# Fitting a helical minibinder to ribosomal protein L30P

How does a small helical protein hold on to a surface made largely of loops and rich in arginine? Arginine offers a positive charge, hydrogen-bond donors and a flat face for packing, but it is also flexible and comfortable in water. Our target, ribosomal protein L30P (rpmD) from Nitrososphaerota, poses this problem.

The target sequence is MMSAFIVVNLRGTINQNSSVKTTLAHLHLESRFRATIIPDTPISKGMLQTVKNHVAWTNADSSIIESLITTRGEKSNSIKYDANLAKEDGYTNITDLAKALSEAKINLSSISNLKPSFRLSPPKGGFRKSTRRMYAQGGTLGYNPDLPKLISNMI

Our 90-residue starting binder is MLRVYRKAVRIIMRVIKEAEEEGWTGEQAGNQAYYEVHQLLNKEKVKDLDLRDGMMDTAYYISLNAELVEGMNEEELLEYFIKLLKEYLQ

Modelled complex:
Amino acid sequence: MMSAFIVVNLRGTINQNSSVKTTLAHLHLESRFRATIIPDTPISKGMLQTVKNHVAWTNADSSIIESLITTRGEKSNSIKYDANLAKEDGYTNITDLAKALSEAKINLSSISNLKPSFRLSPPKGGFRKSTRRMYAQGGTLGYNPDLPKLISNMI
Amino acid sequence: MLRVYRKAVRIIMRVIKEAEEEGWTGEQAGNQAYYEVHQLLNKEKVKDLDLRDGMMDTAYYISLNAELVEGMNEEELLEYFIKLLKEYLQ
């Protein structure tokens, strides 16, 4: 069974080296507080290593993915994603789409009516830990099992 | 939009001054400016999502790296802000 990562850009892209900027663009993380969902594969892990000082990621369960799509899903800059668009994309509802994404049965980029990234707000209450240090060093970056709690304050 | 850009620049200038006075880190200053520009854009009802992202990220970057703009007056900082914003939006 395949699993997925949820990934959030915590540092933005201004004045970054070309390899980081290119990889963030490939991940659709071209702005601070942009989030995406990618499959847990060696290729994805390689891209995450390239950008590890700019993003946080963790295992993506279906409940946080459902929350992301429901609150921040967009078809376009002026059209929010909803249950009717999920039906057009072949899913009974957003819950079923979120489950499929959490199991990496479909890539976020393959969903016709859903933009492949989510625009998050700054976290309510601010950051308690540094966005320039790795999680293992007391910050937020890299593999971060507390990321779902942070995201819940950004939607 | 020039008036809204100037308001964002004034936020950046105030945040940098407050950070220096209160002993904030650059990260704290960057995050504060990002948040306050987000609030400004809501109040001004700016709807262009790419422009909003660009303005917030630019405010974050400048306030995080305040040494880059040391000694700039409001007009100089406005020119720099617009320059960075245009590069972001390319």

All structures and outcomes here come from computation, and none from experiment. Each step modifies the best design so far and is compared with it. Substitutions are always in the binder.

## Helix 2 and the target's R32

We begin with Y34→H, and predicted affinity increases greatly. The tyrosine on helix 2 lies against the target's R32, F33 and P122. Histidine gives up P122, keeps the other packing and adds a hydrogen bond to R32, so a smaller ring that can accept a hydrogen bond seems to suit this spot. We carry H34 forward.

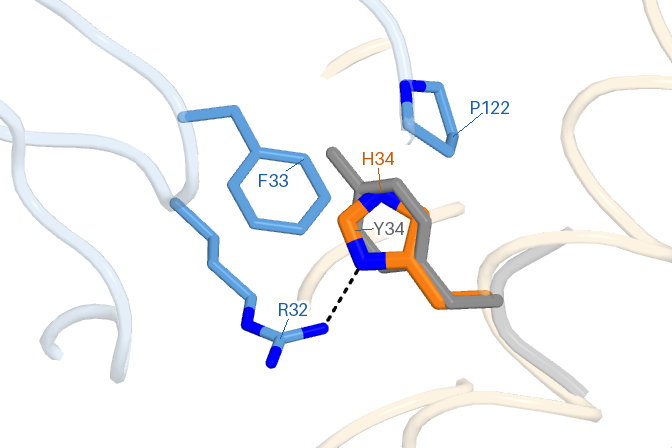
Y34→H beside target R32, F33 and P122, with the old side chain gray, the new one orange and target residues blue. In every panel, a dashed line is a polar contact in that particular model; the text counts only contacts that most of the models share.

Next, N31→Y/Y61→L scores far below the best design so far. Binder N31 hydrogen-bonds to target R32 and packs against F127, while Y61, on helix 3, touches I14 and hydrogen-bonds to N15. The variant has no reliable modelled pose, and we cannot divide the blame.

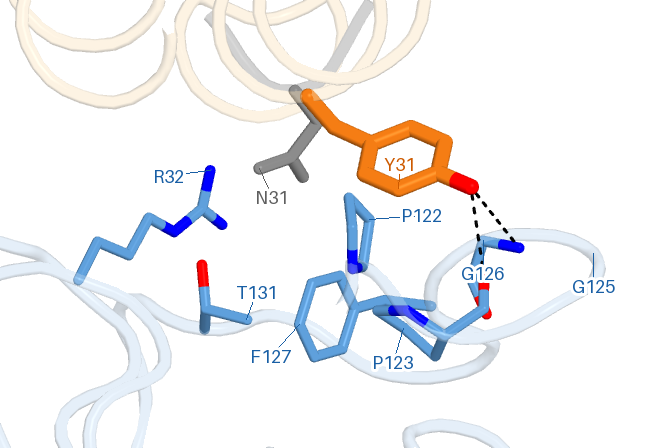
N31→Y near target R32, F127 and T131.

Q32→K/H34→Y/H38→K is strongly disfavored by the calculation, again without a dependable pose. It undoes the histidine at 34, replaces the H38 that rests on target P122, and brings lysines toward an already positive surface. Any of these could contribute.

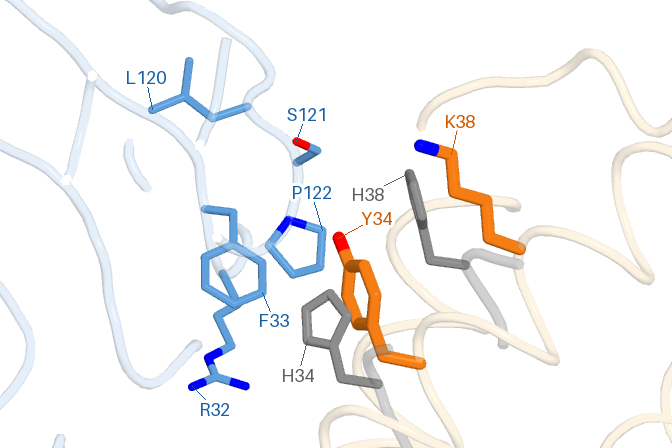
H34→Y and H38→K near target R32, F33 and P122.

## The acidic patch on helix 3 and the amide on helix 2

L49→F/D50→V/D53→S is predicted to impair binding severely. Binder L49 packs against target N77 and R119, D50 forms a salt bridge with R119, and D53 pairs with both R34 and R119. The new complex cannot be placed with confidence, plausibly because those arginines lose their acidic partners.

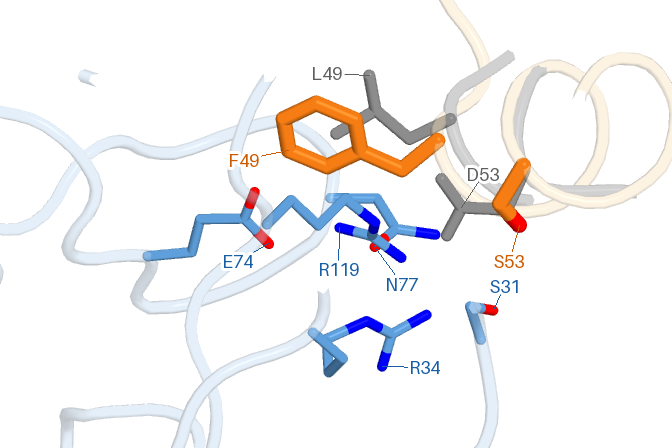
L49→F and D53→S overlaid on the earlier pose, near target R34, N77 and R119.

With N31→S alone, predicted affinity decreases sharply, and no trustworthy pose emerges. Serine is still polar, but is probably too short to reach target R32 and F127 as asparagine does.

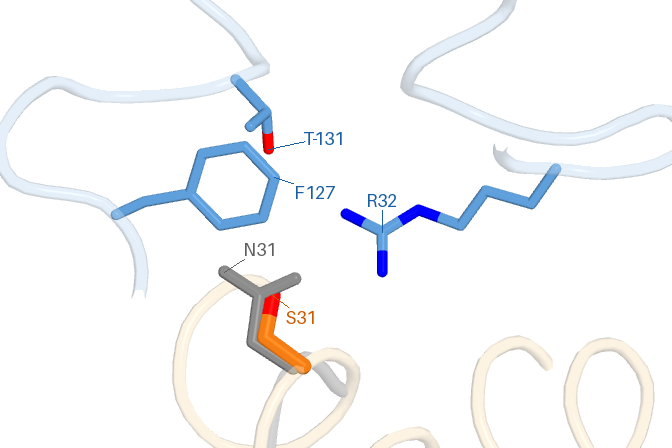
N31→S overlaid on the earlier pose, near target R32, F127 and T131.

N31→F/L49→Y/Y61→F gives a much poorer predicted binder, whose placement is uncertain. The phenylalanines cannot make the side-chain hydrogen bonds to target R32 and N15, and tyrosine adds bulk beside R119. This step cannot separate those effects.

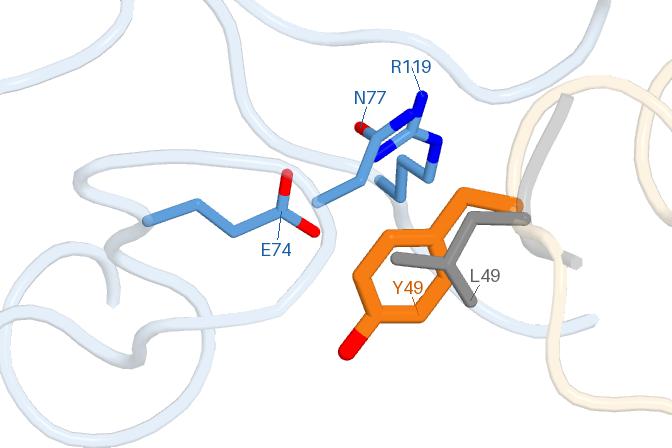
L49→Y overlaid on the earlier pose, near target E74, N77 and R119.

L49→W by itself is disfavored. Tryptophan keeps leucine's packing on target N77 and R119 and even adds a hydrogen bond to the N77 backbone. But look at its neighbor: binder D50 loses both its hydrogen bond to N77 and its salt bridge to R119. The large ring appears to cost more next door than it gains.

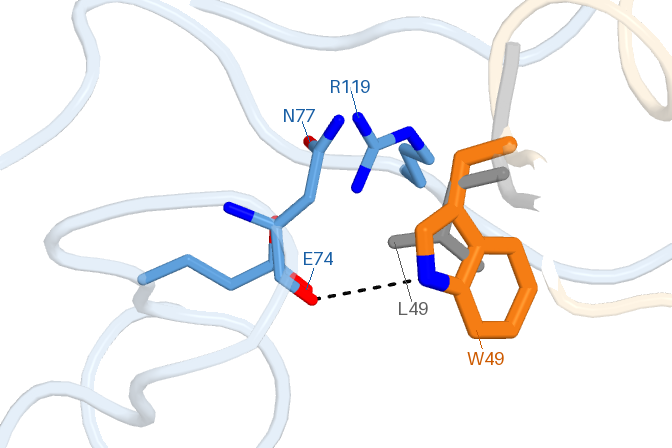
L49→W beside target E74, N77 and R119.

The calculation puts N31→Q/D50→K far below the best design so far and finds no convincing pose. Glutamine keeps the amide that meets target R32 but on a longer arm, and lysine puts a positive charge opposite R119. Either might be responsible.

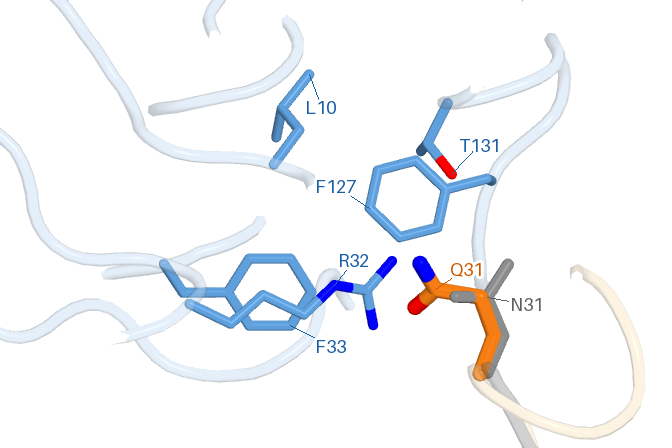
N31→Q overlaid on the earlier pose, near target R32, F127 and T131.

For E27→S/N31→L/D53→P, predicted affinity also decreases steeply, with the pose unresolved. Binder E27 hydrogen-bonds to target S130 and T131, which serine may not reach. Leucine removes the amide at 31, and proline removes an acid while probably distorting helix 3.

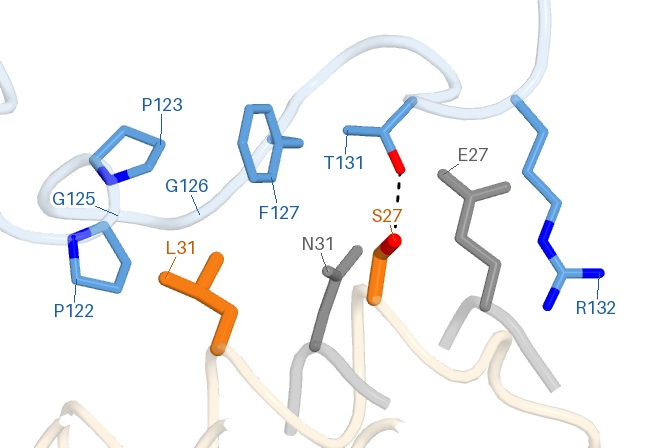
E27→S and N31→L near target F127, T131 and R132.

## Around the rim of the site

Y35→F/L64→Q is predicted to impair binding. Either ring at binder position 35 only grazes target P122, while position 64 exchanges packing against R132 for a hydrogen bond to it. That bond may be worth little so close to water, though neither substitution is tested alone.

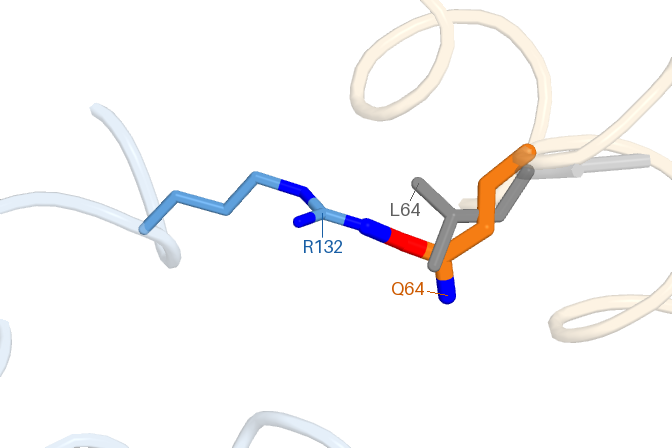
L64→Q beside target R132.

Q32→R leaves predicted affinity essentially unchanged. Neither side chain at this binder position makes a lasting contact with the target, and we keep the glutamine.

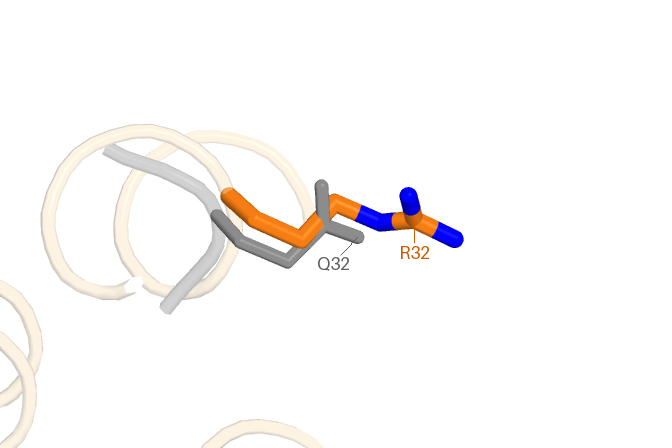
Q32→R, with no target residue close enough to be drawn.

D50→E yields a poorer predicted binder. The salt bridge to target R119 survives, but the hydrogen bond to N77 goes, and binder Y88, on helix 4, loses its contacts with I14 and S31. The extra methylene may shift how the whole binder sits, so matching the charge is apparently not enough.

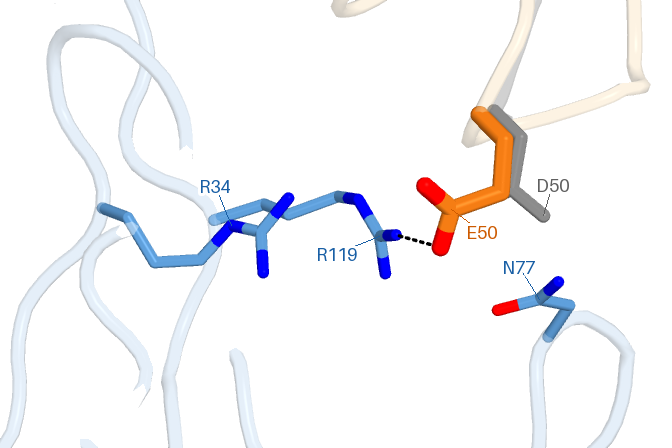
D50→E near target R34, N77 and R119.

L64→G is heavily disfavored. Leucine's packing on target R132 dwindles to a glancing touch, and binder Y88 slips off I14, although D57 regains a hydrogen bond to target S31. Glycine also tends to destabilize helices, which may matter more than the lost packing.

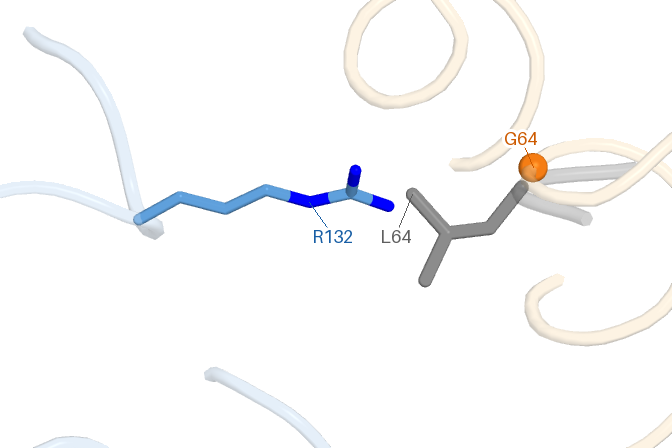
L64→G beside target R132.

E27→D/E87→K is predicted to improve binding. The shorter acid on helix 2 lets go of target S130, keeps the hydrogen bonds to T131 and the packing on R132, and now packs against T131 too. Binder position 87 has no steady contact either way. A closer fit at 27 is a reasonable guess, but the substitutions arrive together and we carry both forward.

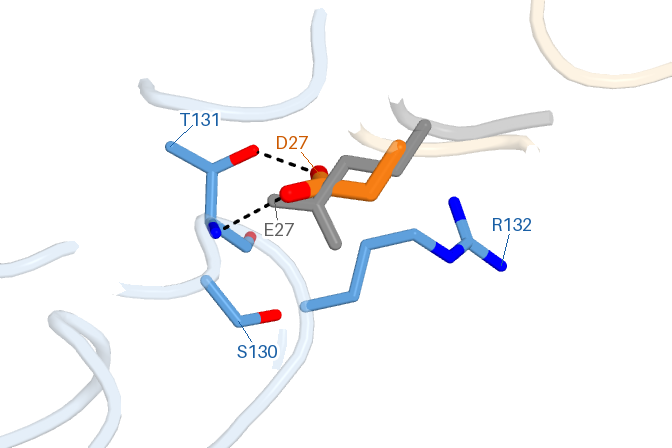
E27→D beside target S130, T131 and R132.

## The aromatic side chains

Y88→F scores far below the best design so far. At this point the tyrosine packs on target I14 and hydrogen-bonds to S31 and the E30 backbone. Phenylalanine only rests against S31. The residues differ by just a hydroxyl, which seems to anchor the ring.

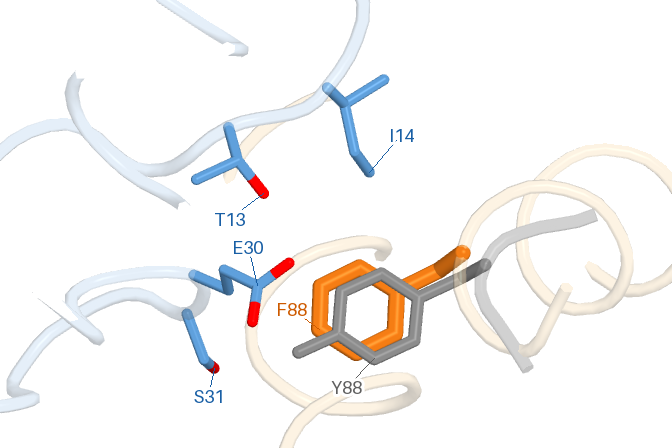
Y88→F near target I14, E30 and S31.

With Y35→M/H38→W/Y60→F, predicted affinity increases. Methionine maintains the packing that position 35 now has on target P122, and tryptophan extends the contact at 38 from P122 to S121. Phenylalanine lies against R11 and R32 as tyrosine did. Elsewhere, binder D27 gains a salt bridge to R11 and N31 a hydrogen bond to T131, while L64 leaves R132. Broader packing and the new polar contacts may both help. No substitution can claim sole credit, and we keep all three.

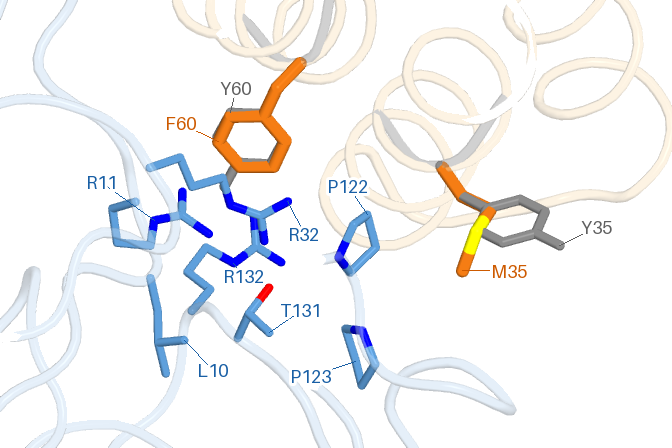
Y60→F and Y35→M near target R11, R32 and P122.

H34→F/L49→G/F60→Y is predicted to weaken binding greatly. Phenylalanine at 34 reaches target P122 but cannot hydrogen-bond to R32, glycine leaves R119 almost untouched, and tyrosine at 60 keeps the same packing partners. The binder also loses the D27 salt bridge and the hydrogen bonds from N31 to T131 and D50 to N77. New contacts from D53 to target S31 and L64 to R132 evidently do not compensate.

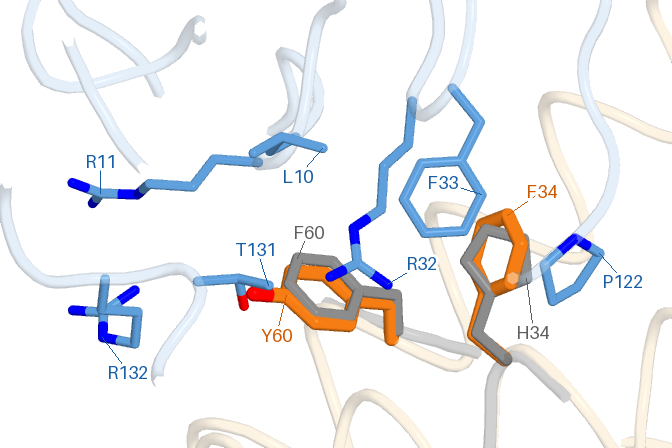
H34→F and F60→Y near target R11, R32, F33 and P122.

## What this surface asks for

The best design overall carries E27→D/Y34→H/Y35→M/H38→W/Y60→F/E87→K. It scores far above the starting binder, and its interface is predicted with confidence.

Its sequence is MLRVYRKAVRIIMRVIKEAEEEGWTGDQAGNQAHMEVWQLLNKEKVKDLDLRDGMMDTAFYISLNAELVEGMNEEELLEYFIKLLKKYLQ

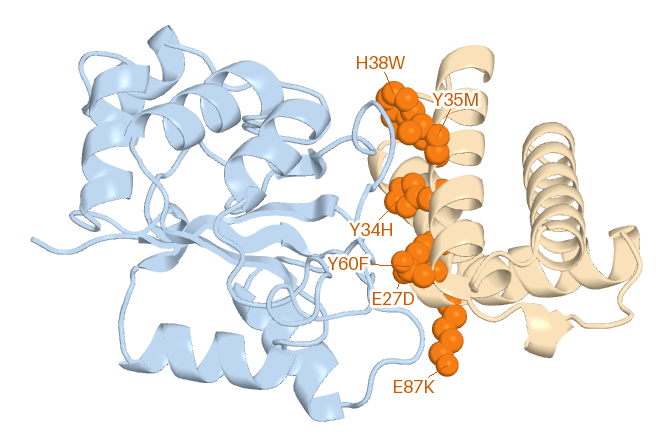
The final complex, with the target pale blue, the binder pale orange and side chains that differ from the start as orange spheres.

The predictions favor surrounding the target's R32 with compact polar groups: binder N31 and H34 at its side chain, and D57 at its backbone. Every variant that replaces N31 fares much worse, although only serine is tested alone. Short acids suit the other arginines, with binder D27 facing R11, D50 facing R119, and D53 bridging R34 and R119.

For packing, the calculations favor leucine at 49 and, as a group, M35 and W38 over the target's P122 with F60 against R11 and R32. Tyrosine at 88 is preferred for its hydrogen bonds to target E30 and S31. Y61 contacts I14 and N15, though its contribution is never isolated.

They argue against removing or lengthening the acid at 50, crowding it with tryptophan at 49, dropping the hydroxyl at 88, and putting glycine into helix 3. Above all, they favor side chains that fit without disturbing the polar contacts around them.